Q: A phenylalanine sits just after two prolines in a loop at this binding site. What protein is it part of, and how does the 73-residue minibinder meet it?

The target is: MTFEMSVRRGSRDPSLRRRVVTRVAITIAHLLRPLPPALLTRVLGVLRRGARTATYAEAEAARNRVLSASLGMNALKACLQRSLAVTILCRMSGAWPTWCAGVRKTPPFTAHAWIEAEGRSVGEPGVSEVYVCMLRVAPLVRQPPLLM

The starting binder is: MEEKLKLSDEEYRKEFNENLEGFKFFLKMGKAGAPEMSPEDRKAFRKVMKNFYEYFKAYGEEEKFKEFLKKLQ

Modelled complex:
């Protein structure tokens, strides 16, 4: 028996674990897609409870994992499921990015969903110049005033 | 020549239908997001609403815009 082989190839392989966890997040995002905006934001509002604020690096890494796990996640039309999957993947690691959804400011007035962290869009430069953010589910972490 | 016009008409209708779906979704999101909008977000929302109005007006669909606005109420 080789303990090292079992442990390293099985449940302890970080790459395999990350891929499985990422696919779970994509599946959960799929199930959330059909929710109307009001219900979706309420569900996300509940899910963010207890999470710390995600760093840009964490959100970017989660986004890259989602894109690597599914070719369909690269399509423009996949933006809702992609943004939800990234959010859920971050939550499974105890963090919450800002989840955003909105509409293009000028024709064609298409809808879009994206992720922000540290005040910046993640993996989609220029999104704030093109879309108005209409739904925003940010981390709940509030810091008391440090002065006064 | 006529074939060009036919293709242009189909592109026109496709573009309008896509923007109509965008407007419907814009109204749904606006209703859901309104309680948490910052003053800056509200200003951007109003500007986009004006852009939708001008778009529907250009397509001769101003009454449809007003109808969907009433439903947001």
């Amino acid at each position: 028996m080789t303990f090292e082989m079992s442990v390293r190839r099985g449940s302890r392989d970080p790459s395999l674990r990350r891929r499985v966890v990422t696919r779970v997040a994509i599946t959960i995002a799929h199930l959330l897609r059909p929710l109307p905006p009001a219900l979706l934001t309420r569900v996300l509002g509940v899910l963010r409870r207890g999470a710390r604020t995600a760093t840009y690096a964490e959100a970017e890494a989660a986004r890259n994992r989602v894109l690597s796990a599914s070719l369909g996640m690269n399509a423009l039309k996949a933006c809702l499921q992609r943004s939800l999957a990234v959010t859920i993947l971050c939550r499974m690691s105890g963090a919450w990015p800002t989840w955003c959804a909105g509409v293009r400011k000028t024709p064609p007035f298409t809808a879009h969903a994206w992720i922000e962290a540290e005040g910046r869009s993640v993996g989609e430069p220029g999104v704030s110049e093109v879309y108005v953010c209409m739904l925003r589910v940010a981390p709940l972490v509030r810091q008391p005033p440090l002065l006064m | 020549m006529e074939e060009k016009l036919k293709l242009s008409d189909e592109e026109y209708r496709k573009e309008f239908n896509e923007n109509l779906e965008g407007f419907k979704f814009f109204l749904k999101m606006g209703k859901a997001g309104a309680p948490e909008m910052s003053p800056e977000d509200r200003k951007a929302f109003r500007k986009v609403m004006k852009n939708f109005y001008e778009y529907f007006k250009a397509y001769g669909e101003e009454e449809k815009f007003k109808e969907f606005l009433k439903k947001l109420q």

A: The target is a lasso peptide biosynthesis B2 protein from Actinomycetes. All structures and binding outcomes here are computer predictions, not measurements.

That residue is the target's Phe109. The binder's Asn19 hydrogen-bonds to its backbone, while Asn51, Phe52 and Tyr55 from the second binder helix lie against it. The first helix also covers a hydrophobic stretch of the target that includes Pro37, Val103, Met134 and Leu135. Each variant is compared with the parent, the best design so far, and substitutions are always in the binder.

Q: What does glycine 33 to serine do? The glycine, in the first helix, only grazes the target's Met134 and Leu135.

A: Predicted binding is reduced, so the parent stays. No reliable pose emerges for the variant, but there may be too little room here for even a small polar side chain.

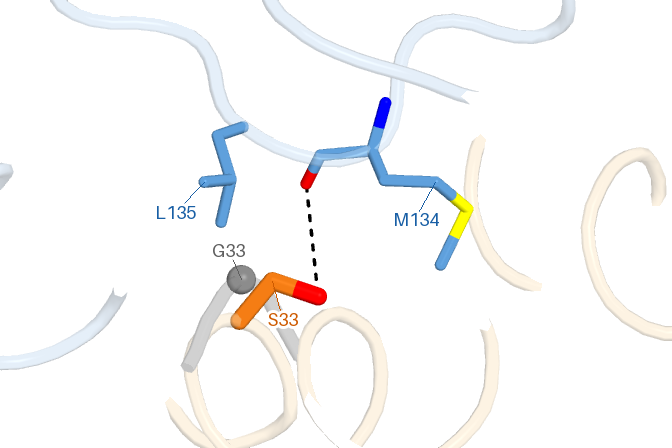
Glycine 33 to serine is shown with target Met134 and Leu135, with the old side chain gray, the new one orange and target residues blue. Dashes in these pictures mark polar contacts in a single prediction; the text counts only contacts that most of the models share.

Q: How about alanine 32 to valine with phenylalanine 45 to serine? Ala32 touches the target's Pro37 and Ala38, and Phe45, in the second helix, touches its Met134.

A: The pair is predicted to be helpful and becomes the parent. Val32 keeps the alanine's contacts and also reaches target Thr41 and Leu135, while Ser45 still meets Met134. Either the added hydrophobic contact or the relief of crowding at 45 could be responsible.

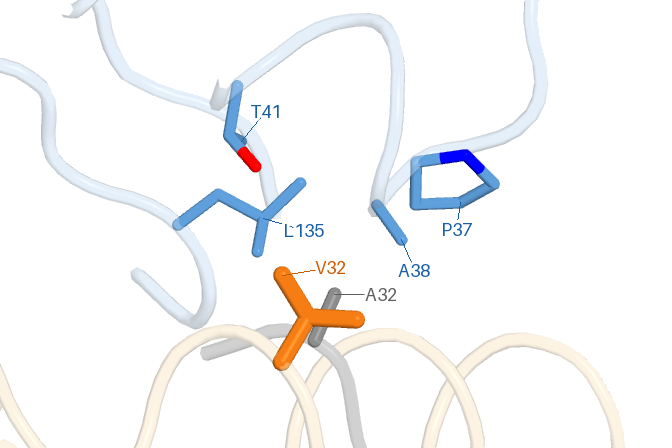
Alanine 32 to valine is shown with target Pro37, Ala38, Thr41 and Leu135.

Q: And phenylalanine 26 to tyrosine with phenylalanine 52 to tyrosine? Phe26 rests on the target's Val103 and Met134, and Phe52 on its Phe109.

A: This reduces predicted binding, and neither is kept. Both tyrosines touch the same residues as before. Burying a hydroxyl without a partner may be costly, at either position or both.

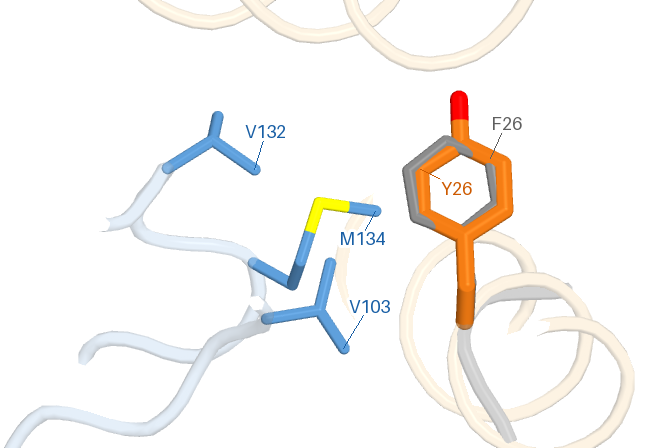
Phenylalanine 26 to tyrosine is shown with target Val103, Val132 and Met134.

Q: What about phenylalanine 52 to tyrosine alone, against target Phe109?

A: It is predicted to be harmful too. The ring still meets Phe109, so the hydroxyl probably suits this nonpolar spot poorly. That could account for the previous result, leaving the effect of Tyr26 unknown.

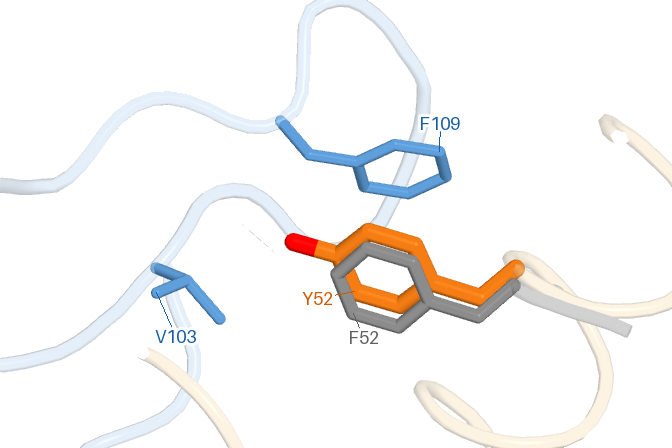
Phenylalanine 52 to tyrosine is shown with target Val103 and Phe109.

Q: Gly30, in the first helix, just brushes the target's Met134. What happens with glycine 30 to alanine?

A: Predicted binding is improved, and Ala30 is carried forward. It makes the same faint contact, so the interface offers no clear explanation. Alanine favors a helix more than glycine does, and may steady this part of the binder.

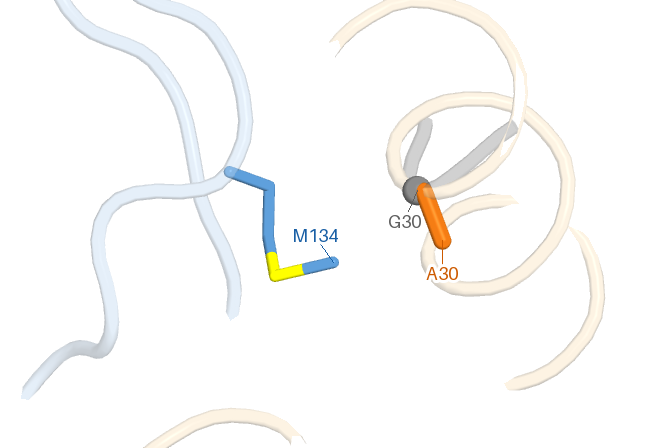
Glycine 30 to alanine is shown with target Met134.

Q: Consider phenylalanine 25 to glutamate with methionine 29 to arginine. Phe25 lies on the target's Pro37 and Ala111, and Met29 on its Ala101, Gly102, Met134 and Leu135.

A: Together they are predicted to be very harmful, and the parent stands. The variant cannot be placed on the target with confidence. Charged groups probably pay heavily for losing water against this nonpolar surface, though their separate effects are unknown.

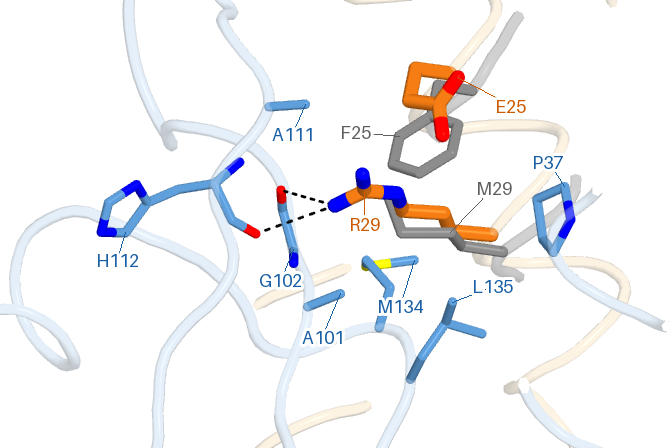
Methionine 29 to arginine and phenylalanine 25 to glutamate are shown with target residues including Pro37, Ala101, Ala111, Met134 and Leu135.

Q: What of glycine 22 to threonine? This first-helix glycine scarcely reaches the target's Val103 and Phe109.

A: It improves predicted binding and joins the parent. Thr22 sits against target Val103, Phe109 and Thr110 and hydrogen-bonds to the Phe109 backbone. A small side chain with both a methyl and a hydroxyl seems to fill a gap while pairing with the loop.

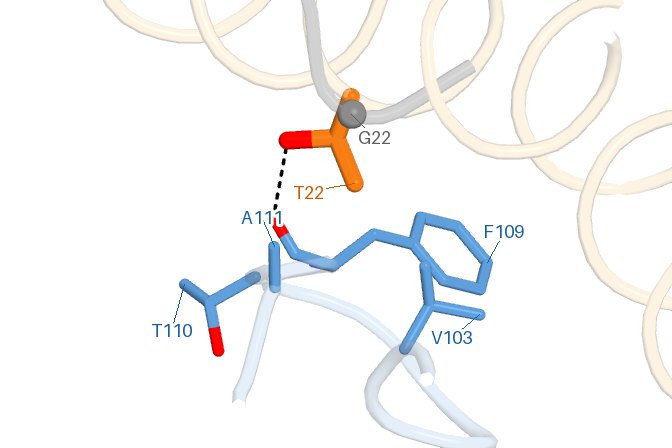
Glycine 22 to threonine is shown with target Val103, Phe109, Thr110 and Ala111.

Q: Tyr55 leans on Pro107 and Phe109 in that target loop. How does tyrosine 55 to valine fare?

A: Predicted binding is greatly reduced, so tyrosine stays. Val55 touches Phe109 but misses Pro107. Elsewhere, binder Asn19 loses its hydrogen bond and Thr22 loses contact with target Val103. The long aromatic side chain may help seat the whole loop.

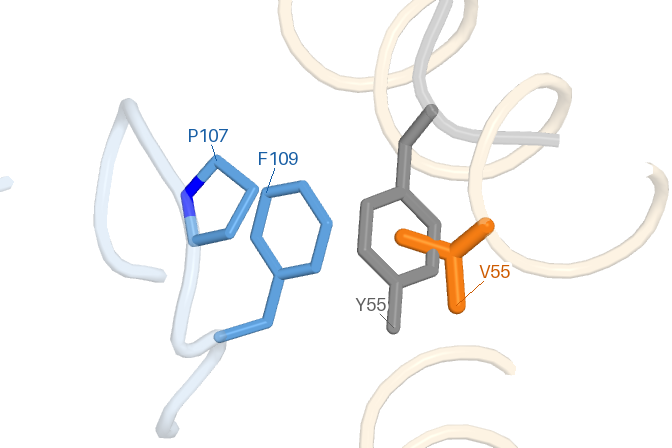
Tyrosine 55 to valine is shown with target Pro107 and Phe109.

Q: And aspartate 41 to phenylalanine with alanine 44 to isoleucine, in the second helix? Asp41 forms a salt bridge with the target's Arg136, and Ala44 touches its Val132.

A: The variant is predicted to be very harmful and is dropped. It has no dependable pose. Phenylalanine cannot make the salt bridge and isoleucine may crowd Val132, so either could be at fault.

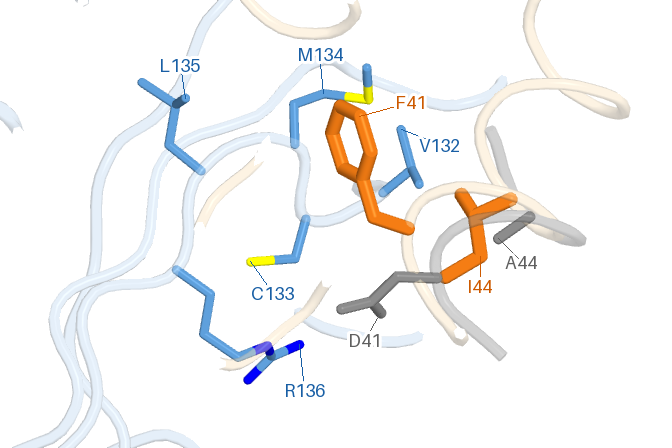
Aspartate 41 to phenylalanine and alanine 44 to isoleucine are laid onto the parent's pose, beside target Val132 through Arg136.

Q: What about asparagine 19 to aspartate with threonine 22 to tyrosine? Both old residues hydrogen-bond to the target's Phe109 backbone, and Thr22 also touches its Val103 and Thr110.

A: Predicted binding is sharply reduced, and neither is kept. With no trustworthy pose, the reasons are guesses. Tyrosine may be too large for the threonine's space, and aspartate adds a charge while lacking asparagine's hydrogen-bond donor.

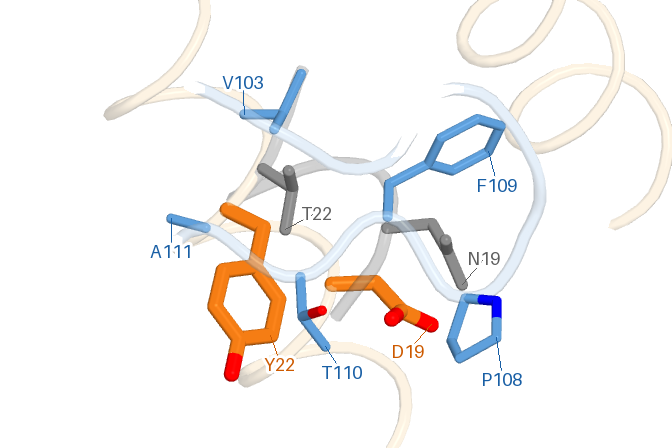
Threonine 22 to tyrosine and asparagine 19 to aspartate are shown with target Val103 and Pro108 through Ala111.

Q: Take serine 45 to asparagine with phenylalanine 52 to leucine. Ser45 meets target Met134, and Phe52 meets target Phe109.

A: This pair is also predicted to be very harmful, leaving the parent in place. The bound arrangement is uncertain. Losing the ring beside Phe109 could matter, as could putting a larger polar group by Met134.

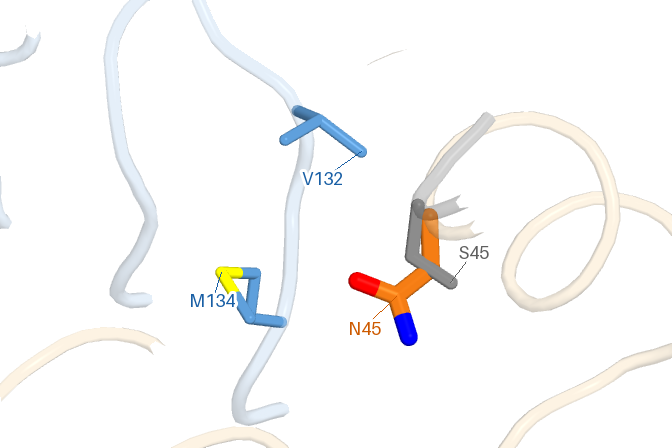
Serine 45 to asparagine is shown with target Val132 and Met134.

Q: How does tyrosine 55 to leucine do, where the ring spans target Pro107 and Phe109?

A: It reduces predicted binding, though less severely than valine, and is not kept. Leu55 also touches Phe109 and misses Pro107. Neither aliphatic side chain appears to have the tyrosine's reach.

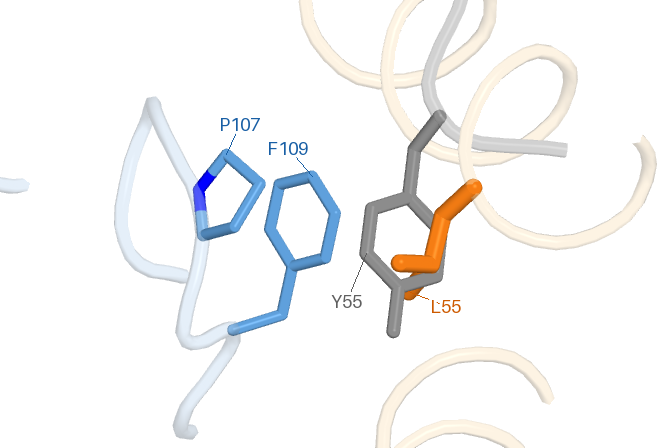
Tyrosine 55 to leucine is shown with target Pro107 and Phe109.

Q: And phenylalanine 52 to isoleucine, at its contact with target Phe109?

A: A large reduction in binding is predicted, so Phe52 stays. Ile52 still touches Phe109, while binder Thr22 trades target Val103 for Ala111. That hints that a branched side chain seats the binder differently from a flat ring.

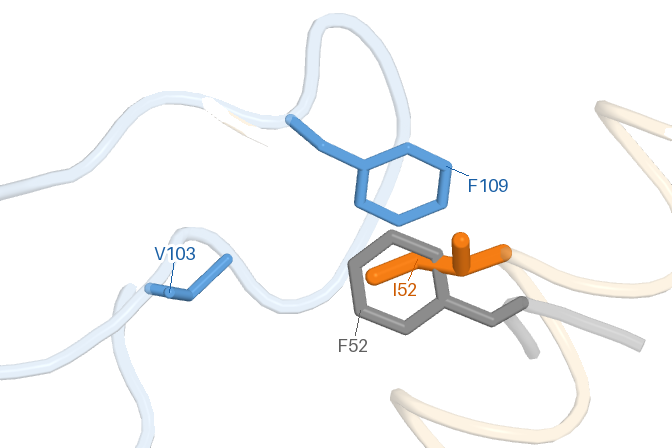
Phenylalanine 52 to isoleucine is shown with target Val103 and Phe109.

Q: What does phenylalanine 52 to leucine do by itself at that same contact?

A: It too is predicted to be very harmful. Leu52 keeps the contact, but binder Tyr55 comes off target Pro107, and binder Lys28 picks up target Pro37. Hydrophobicity alone seems insufficient here. This substitution could explain the earlier loss without any contribution from Asn45.

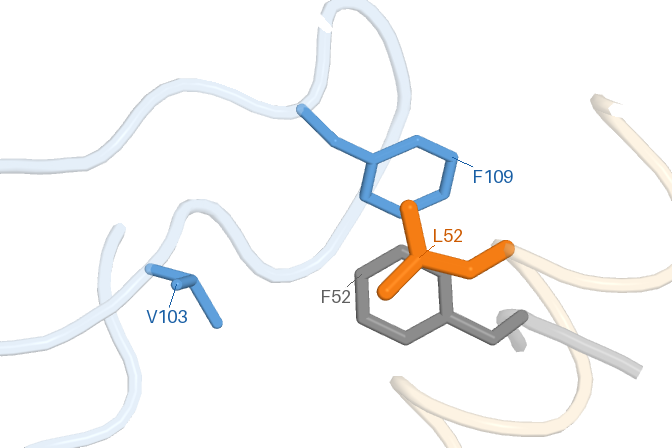
Phenylalanine 52 to leucine is shown with target Val103 and Phe109.

Q: How about phenylalanine 25 to leucine with alanine 34 to arginine? Phe25 touches the target's Pro37 and Ala111, while Ala34, in the same helix, has no lasting target contact.

A: Predicted binding is improved, and both enter the parent. Leu25 keeps only Pro37, and Arg34 makes no consistent contact, so the contacts don't explain the gain. Neither substitution can be credited alone.

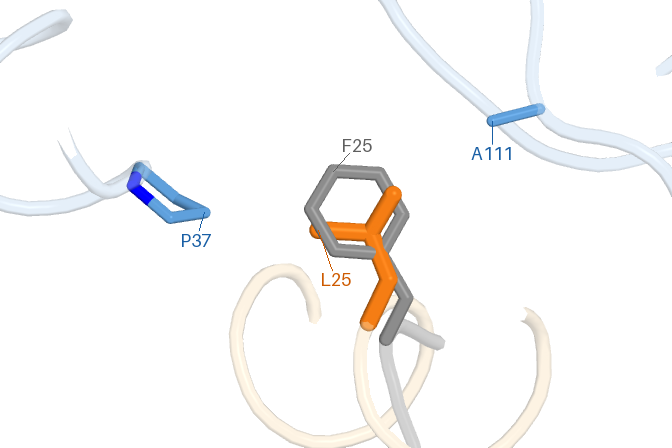
Phenylalanine 25 to leucine is shown with target Pro37 and Ala111.

Q: And valine 48 to isoleucine with phenylalanine 52 to isoleucine? Val48, in the second helix, lies against the target's Lys105 and Val132, and Phe52 against its Phe109.

A: This greatly reduces predicted binding and is set aside. Both isoleucines retain those contacts, but the binder loses the Asn19 hydrogen bond, Thr22's contact with target Val103 and Ser45's with target Met134. Ile52 is the likely cause, given its effect alone.

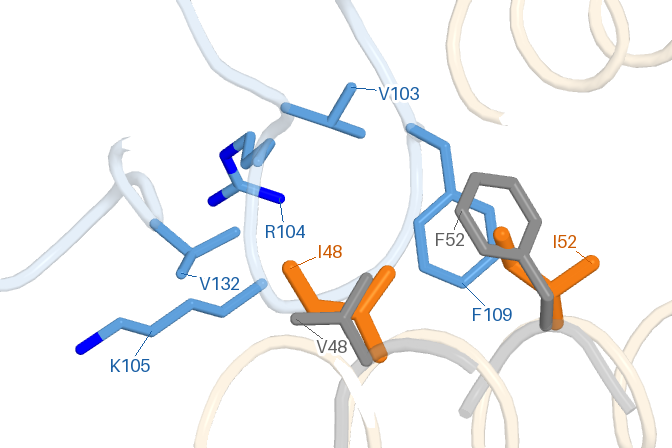
Valine 48 to isoleucine and phenylalanine 52 to isoleucine are shown with target Val103, Arg104, Lys105, Phe109 and Val132.

Q: What happens with valine 32 to alanine, restoring the starting residue? Val32 touches the target's Pro37, Ala38, Thr41 and Leu135.

A: It is predicted to be harmless, with binding about unchanged, and the parent keeps valine. Ala32 touches only Pro37 and Ala38, and binder Met29 loses target Ala101. Those extra contacts apparently add little. This suggests that Ser45 drives the earlier paired gain, although the parent now differs elsewhere.

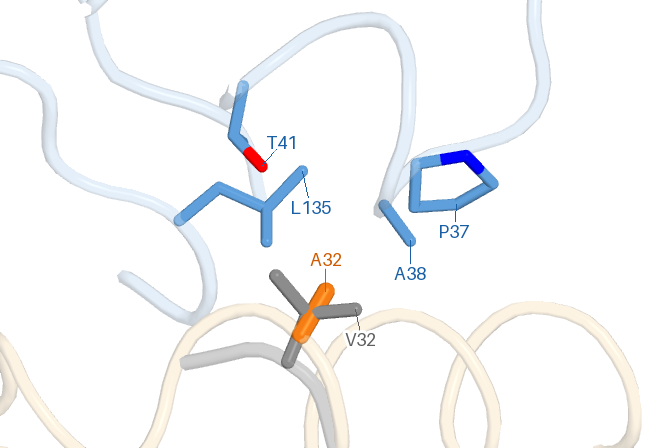
Valine 32 to alanine is shown with target Pro37, Ala38, Thr41 and Leu135.

Q: Which design is best overall?

A: It is the current parent, whose predicted binding is greatly improved over the start, with a confidently modelled interface. It carries glycine 22 to threonine, phenylalanine 25 to leucine, glycine 30 to alanine, alanine 32 to valine, alanine 34 to arginine and phenylalanine 45 to serine.

Its sequence is: MEEKLKLSDEEYRKEFNENLETFKLFLKMAKVGRPEMSPEDRKASRKVMKNFYEYFKAYGEEEKFKEFLKKLQ

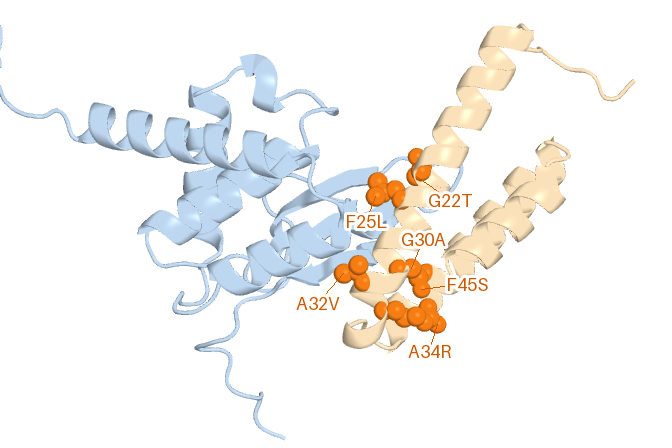
The final complex is shown with the target pale blue, the binder pale orange and side chains that differ from the start as orange spheres.

Q: So what does this target want from a binder?

A: The predictions favor a close fit around the target's Phe109 loop. That means phenylalanine at binder position 52, tyrosine at 55 to reach target Pro107, and compact hydrogen-bonding residues, Thr22 and probably Asn19, along the loop's backbone. Binder Asn51 also bonds to the backbone of target Lys105, though no variant tests it.

Over the target's neighboring strands and helix, the favored design uses hydrophobic Leu25, Phe26, Met29 and Val48, with valine or alanine at 32. It has small residues near target Met134, namely Ala30, Gly33 and Ser45, and places Asp41 opposite target Arg136.

The predictions argue against tyrosine, leucine or isoleucine at 52, shorter aliphatic residues at 55, and serine at 33. On the weaker evidence of paired substitutions, they also disfavor charges at 19, 25 and 29, and bulky side chains at 22, 41 and 44.